Learning from changes to a minibinder against an integrating conjugative element protein

The target is an integrating conjugative element protein from Pasteurellaceae, and the sequence used here may be only one domain of it.

Target sequence: MRKISLLLLMVSQTINAYAQPSSVEVNAYTTHYYPIKNAQLAAHIYYLDDVELLEEQLSHQLSANPQIAENQIRQKMQTIEWKKTEQALAQAYIGVTEGWKNGITKVPAVLFTNTDTGKRAVIYGETDIARAIQRYRQTINF

Starting binder, 82 residues: MSEEELLEAMEELFEIELKKARKGMPIFDVDDDDDDDDDDGNTIDVPGLYARAFIRFMLNVMGISEEELAEIIEELLEELEN

Every structure and every outcome described below was computed by a model, not measured in an experiment.

The first mutant carried two changes to the starting design, D29N in the binder's first strand and D36P in the loop after it. It came out ahead in the prediction, so it became the baseline. D29 had only grazed the target's V122 and Y124. N29 lay against the target's Y124 and formed a hydrogen bond with the target's K106. Nearby contacts shifted too: M25 of the binder gained contact with the target's A121 and V122, while F28 and V30 each lost a backbone hydrogen bond to the target, with R120 and V122 respectively. The new bond to K106 may have helped, since asparagine is polar and well able to form one. Residue 36 had no steady contact with the target before or after, and the two changes were not tested apart, so P36 can be neither credited nor dismissed.

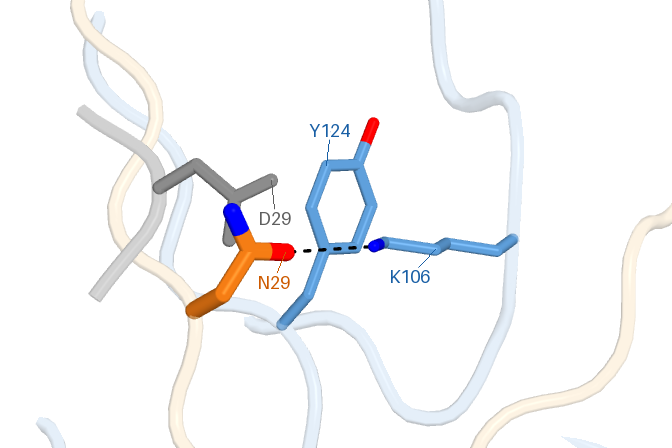
Close-up of D29N, with the old binder laid onto the new pose and the target's K106 and Y124 drawn; the old side chain is gray, the new one orange and the target's residues blue. Dashes in these pictures mark polar contacts in a single prediction; the text counts only contacts that most of the models share.

The next mutant changed two positions in the binder's first helix, F14L and E17S. It came out behind the baseline in the prediction, and neither change was kept. Residue 14 rested against the target's W100 as phenylalanine and still did as leucine. E17 had no steady contact in the baseline, and S17 only brushed W100. Other contacts moved: L18 lost its touch on the target's T105, and A21 lost a backbone hydrogen bond to the target's R120, while M25 gained one to that same residue. Leucine offers less surface than phenylalanine, and serine is shorter than glutamate and uncharged, but these contacts do not show which change did the harm.

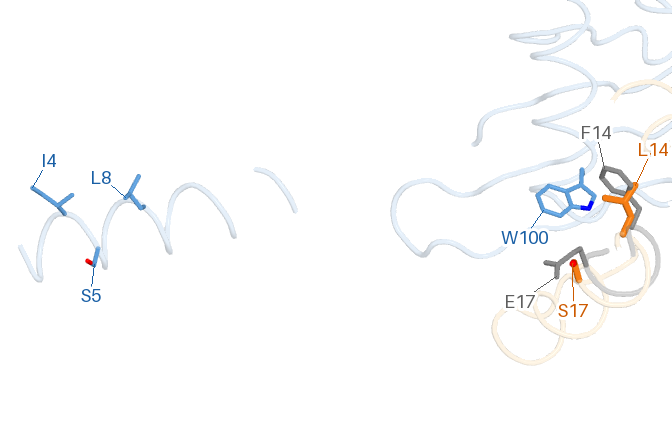
Close-up of F14L and E17S, with the target's I4, S5, L8 and W100 drawn.

I27N, in the first strand, was then paired with L49E, in the second helix. This mutant was predicted to be very harmful, and the baseline stayed as it was. I27 had lain against the target's V122 and Y124; N27 kept Y124 but lost V122. L49 had lightly touched the target's T31, L48 and E52, and its replacement put a negative charge close to E52, which is also negative. The binder's strand also lost backbone hydrogen bonds from F28 and V30 to the target's Y124, along with N29's bond to K106. A likely reading is that a polar side chain suited the greasy V122 poorly and that the two negative charges repelled each other, though the mutant cannot say how much each change cost.

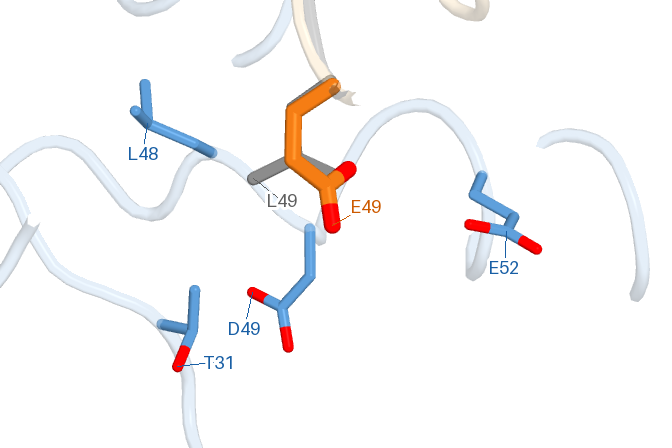
Close-up of L49E, with the target's T31, L48, D49 and E52 drawn.

The single change F57L came next, toward the end of the binder's second helix. It was predicted to be very harmful, and F57 was retained. Both residues lay against the target's Y93, and both made a hydrogen bond to it through the binder's backbone, so the direct contacts looked much alike. Leucine is smaller and has no aromatic ring, which probably left Y93 with a poorer partner. There were shifts further away as well, including the loss of A21's backbone hydrogen bond to the target's R120, but the model does not show whether they mattered.

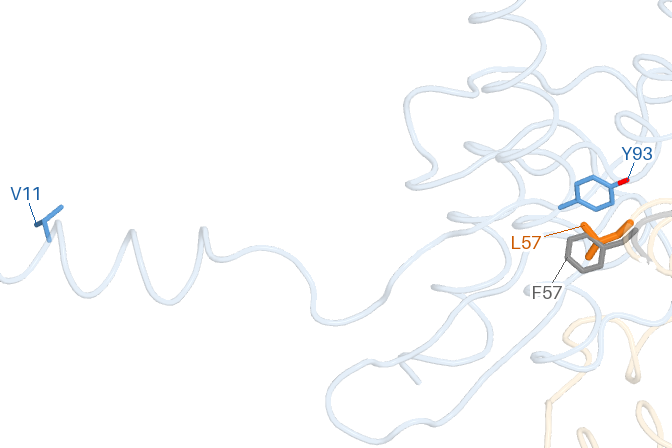
Close-up of F57L, with the target's V11 and Y93 drawn.

Another mutant combined M25R, in the loop before the first strand, with N29K, within that strand. It came out far behind the baseline in the prediction, and both changes were dropped. M25 had rested on the target's R120, A121 and V122. R25 kept only R120, where it made a backbone hydrogen bond but also brought its positive charge near another positive charge. K29 still lay against the target's Y124 but no longer had the hydrogen bond to K106. Both changes added positive charge beside a positively charged part of the target, and repulsion is a reasonable explanation for the result. Their separate effects remain unknown.

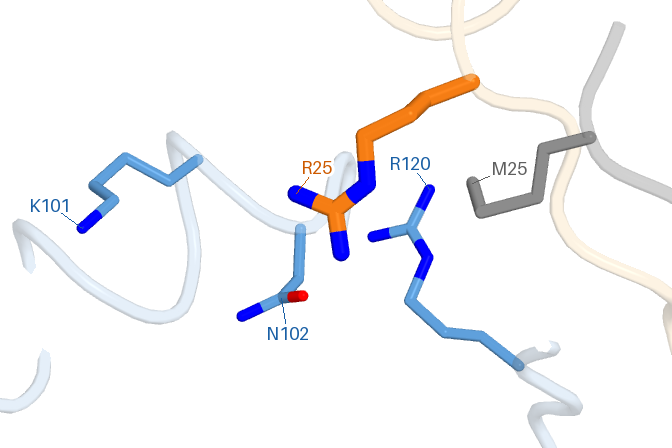
Close-up of M25R, with the old binder laid onto the new pose and the target's K101, N102 and R120 drawn.

L18F, in the first helix, and R52N, in the second, were tried together. The pair was predicted to be very harmful, so the baseline did not change. At position 18, phenylalanine touched the same target residues as leucine had: W100, G103 and T105. At position 52 the difference was clearer. R52 had formed a salt bridge with the target's E52, whereas N52 merely grazed it. Asparagine carries no charge and cannot replace that salt bridge, which may account for part of the loss. The larger side chain at position 18 cannot be cleared of blame, because it was not tested alone.

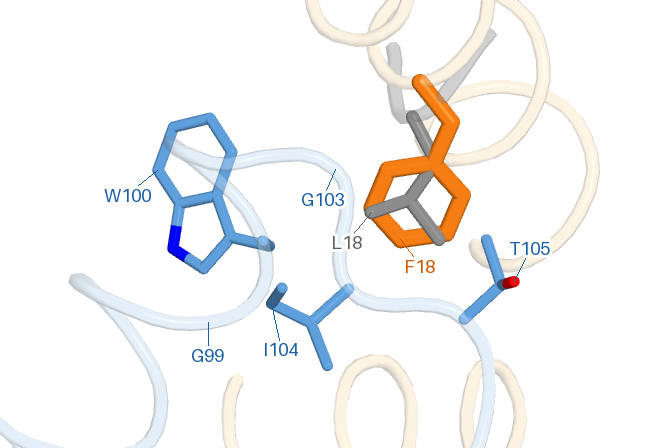
Close-up of L18F, with the target's G99, W100, G103, I104 and T105 drawn.

P26I was a single change at the beginning of the binder's first strand. It was predicted to be helpful, and I26 was carried into the new baseline. P26 had touched the target's A121 and shared a backbone hydrogen bond with V122. I26 kept both contacts, added a backbone hydrogen bond with R120 and reached the target's I140. Isoleucine is greasy and fits readily into a strand, while proline's ring limits backbone hydrogen bonding, so the gain is plausibly due to the fuller pairing and the added hydrophobic contact. K23 of the binder also gained a backbone hydrogen bond to R120.

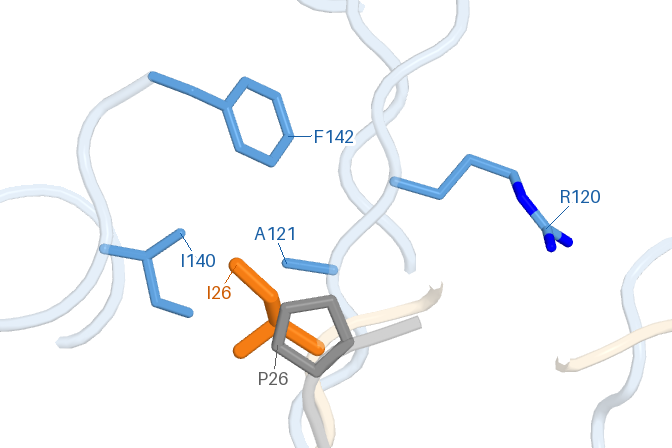
Close-up of P26I, with the target's R120, A121, I140 and F142 drawn.

The following mutant joined G24A, in the loop after the first helix, to F57Y, in the second helix. It came out far behind in the prediction, and the baseline kept G24 and F57. A24 grazed the target's R120 much as G24 had. Y57 stayed against the target's Y93 and even gained a backbone hydrogen bond to it, while K23 lost its own backbone hydrogen bond to R120. The listed contacts do not explain so large a drop. Tyrosine keeps the aromatic ring but adds a polar hydroxyl, which may be unwelcome here; G24A could also have contributed.

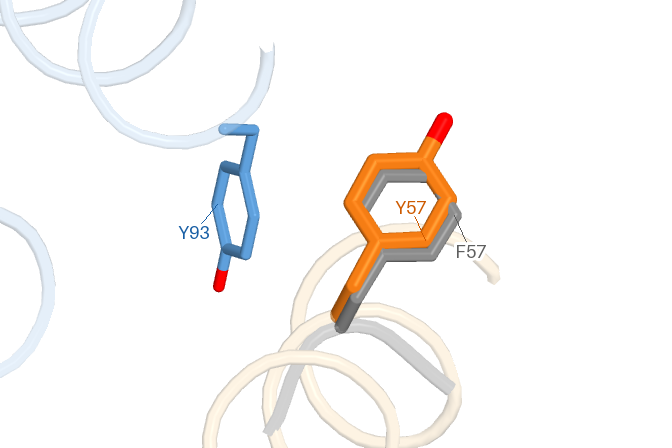
Close-up of F57Y, with the target's Y93 drawn.

I44M was tested alone, in the loop leading into the second helix. It was predicted to be harmless, with no real difference from the baseline, and I44 stayed. Both side chains lay against the target's Y34 and V107, and both residues kept a backbone hydrogen bond with V107. M44 also reached T31. Isoleucine and methionine are both hydrophobic, which probably explains why the exchange made so little difference.

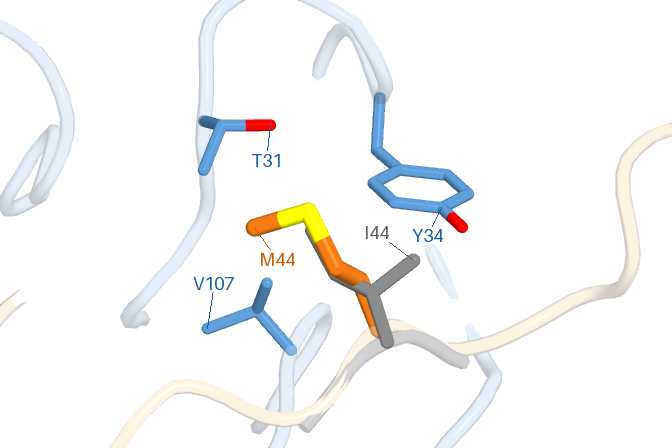
Close-up of I44M, with the target's T31, Y34 and V107 drawn.

Y50G, a single change in the second helix, removed a large side chain. It was predicted to be very harmful, and Y50 was kept. This tyrosine had touched the target's L48, V96, G99, W100 and I104, and its side chain had formed hydrogen bonds to the backbone of G99 and I104. G50 only brushed V96. Nearby, A53 also lost its contact with V96. Glycine has no side chain to fill the space or make those bonds, so the loss is easy to understand.

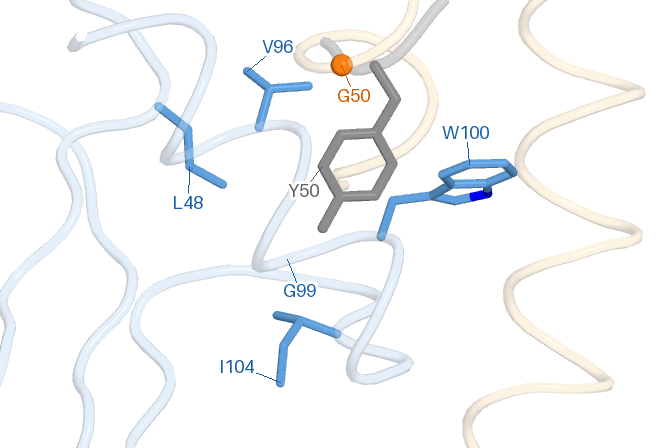
Close-up of Y50G, with the target's L48, V96, G99, W100 and I104 drawn.

I44M returned together with V46T, at the start of the second helix. This mutant came out level with the baseline in the prediction, and neither change was adopted. M44 again rested on the target's Y34 and V107. T46 kept the backbone hydrogen bond with T105 that V46 had made, and its side chain added hydrogen bonds to the backbone of I104 and T105. In exchange, position 46 lost contact with L48 and V107, and Y50 lost its contact with I104. The new polar bonds may have been offset by the lost hydrophobic contact.

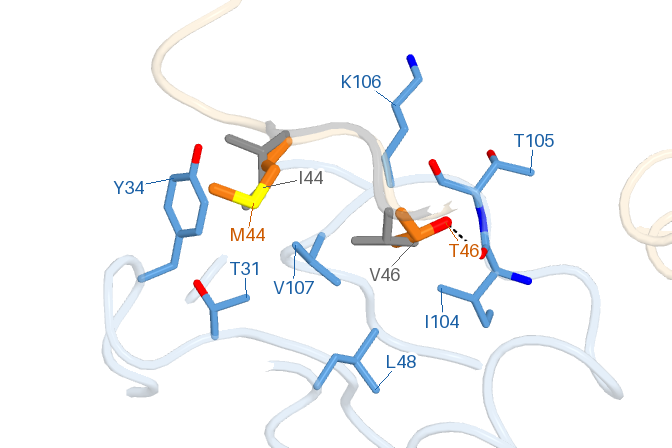
Close-up of V46T and I44M, with the target's T31, Y34, L48, I104, T105, K106 and V107 drawn.

F14L, in the first helix, was next combined with V46T. This mutant was predicted to be helpful, and both changes entered the baseline. L14 stayed against the target's W100 and gained a backbone hydrogen bond to it. T46 held on to all of V46's neighbors, L48, T105, K106 and V107, while its side chain added hydrogen bonds to the backbone of I104 and T105. F54 of the binder also came to rest on V96 and W100. Threonine can form such bonds where valine's side chain cannot, which may have helped, but the gain belongs to the pair, since neither change was tested alone.

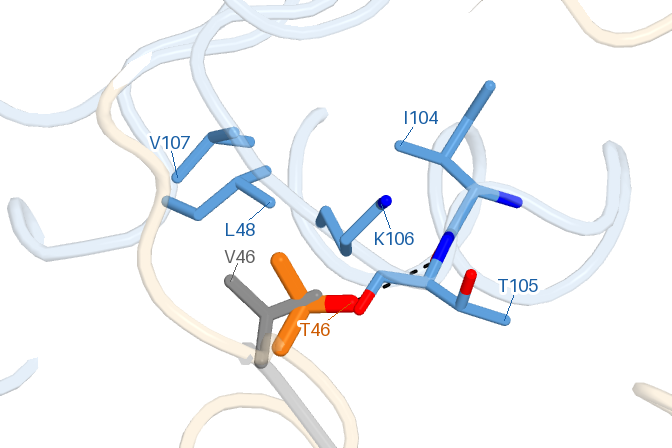
Close-up of V46T, with the target's L48, I104, T105, K106 and V107 drawn.

I44M was then paired with E66K, in the binder's third helix. The mutant was predicted to be harmless, about equal to the baseline, which was left unchanged. M44 kept its place against the target's Y34 and its backbone hydrogen bond with V107, but its side chain no longer lay against V107. Residue 66 had no steady contact with the target in either form. That distance may be why reversing its charge had no visible effect.

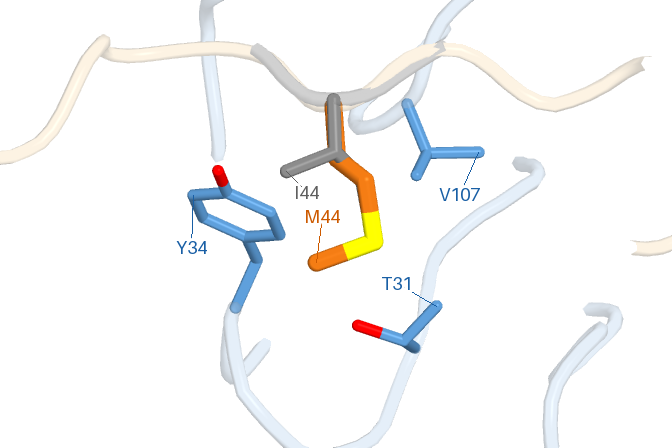
Close-up of I44M, with the target's T31, Y34 and V107 drawn.

L18M, in the first helix, was tried with D38G, in the loop after the first strand. The prediction showed no meaningful change, so L18 and D38 remained. M18 kept the target's W100 and G103 and also touched T105. Residue 38 had no steady contact before or after, although nearby D40 now sat close to the target's E126, another negative charge. Methionine is hydrophobic like leucine, which fits the even result.

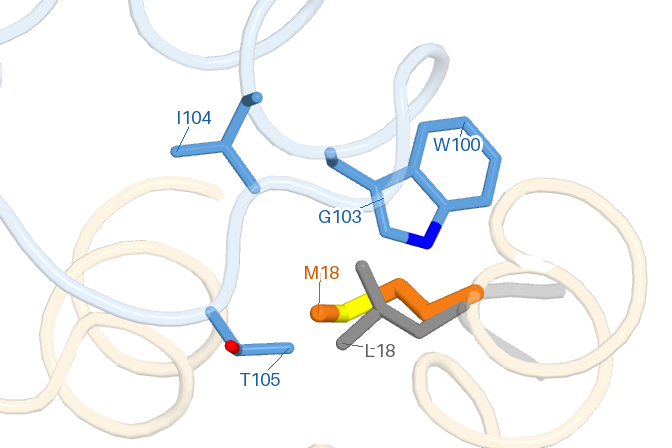
Close-up of L18M, with the target's W100, G103, I104 and T105 drawn.

Another mutant paired L14V, in the first helix, with P47Y, in the second. It was predicted to be harmless, neither ahead of nor behind the baseline, and was not carried forward. V14 kept the backbone hydrogen bond to the target's W100 but lost the side-chain contact, as might be expected of a smaller residue. Y47 touched T105, just as P47 had. L49 gained contact with the target's L48 and D49, which may have made up for the loss.

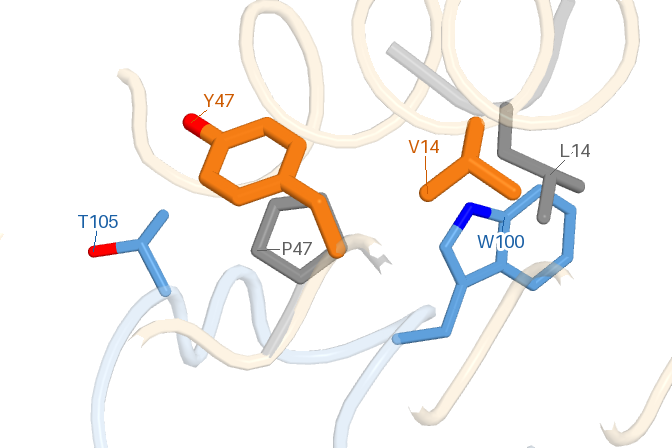
Close-up of L14V and P47Y, with the target's W100 and T105 drawn.

L14M, in the first helix, was combined with V61I, near the end of the second. The two together were predicted to be harmless, and the baseline stood. M14 kept both the backbone hydrogen bond to the target's W100 and the contact with its side chain. I61 grazed the target's Y93 no more firmly than V61 had. Each change swapped one hydrophobic residue for another, consistent with the lack of any effect.

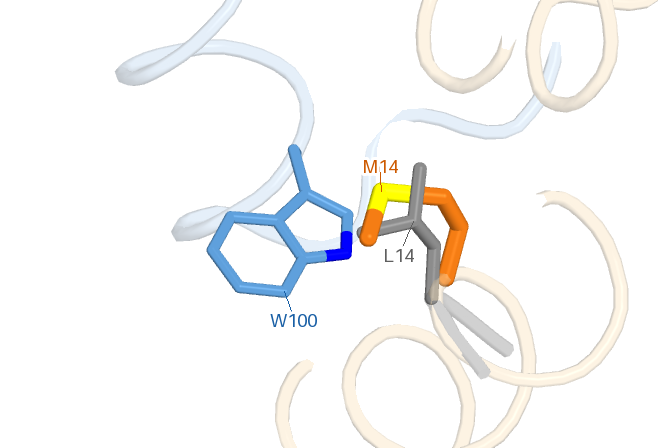
Close-up of L14M, with the target's W100 drawn.

The overall best design was therefore the baseline set by F14L with V46T, which also carried D29N, D36P and P26I. It was predicted to be far better than the starting design.

Final binder: MSEEELLEAMEELLEIELKKARKGMIIFNVDDDDDPDDDDGNTIDTPGLYARAFIRFMLNVMGISEEELAEIIEELLEELEN

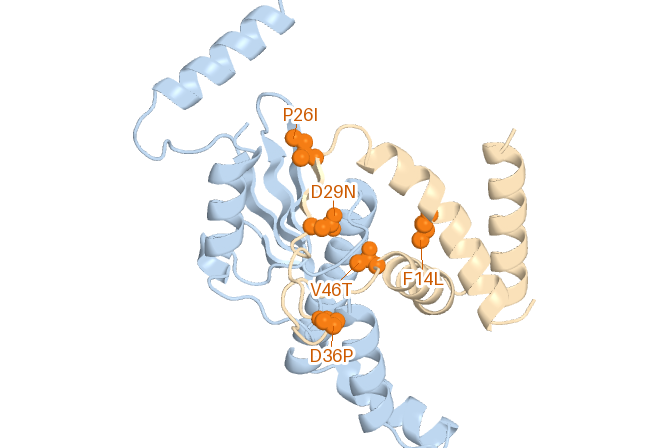
The whole final complex, with the target pale blue, the binder pale orange and the side chains that differ from the start shown as orange spheres.

The predictions favor a binder that lays a strand along the target's R120 to Y124 and sets helices against W100, Y93 and the segment from G103 to V107. In the strand, position 26 favors a hydrophobic residue such as isoleucine, which improved the prediction by itself. Position 27 probably wants to stay hydrophobic, though its polar variant was tested only alongside L49E. Asparagine looks suitable at position 29, near K106. Added positive charge at 25 and 29 is best avoided near R120 and K106, although those two changes were never separated.

In the second helix, the clearest requirements are tyrosine at position 50, which both fills space and forms hydrogen bonds, and phenylalanine at 57, against Y93. Leucine failed alone at 57, and tyrosine failed there together with G24A. Arginine at 52 is worth keeping for its salt bridge with E52, and a negative charge at 49 is a risk near that same residue; both lessons come from paired changes. Threonine at 46 can add hydrogen bonds, but it came out level in one pairing and ahead in another.

Other positions look more forgiving. Position 14, facing W100, accepted several hydrophobic residues, and position 44 took isoleucine or methionine equally well. Position 18 tolerated methionine, while phenylalanine there remains in doubt because it was tried only with the loss of R52. For this target, the predictions favor protecting the aromatic, hydrogen-bonding and oppositely charged contacts first, and exploring hydrophobic swaps at the tolerant positions afterward.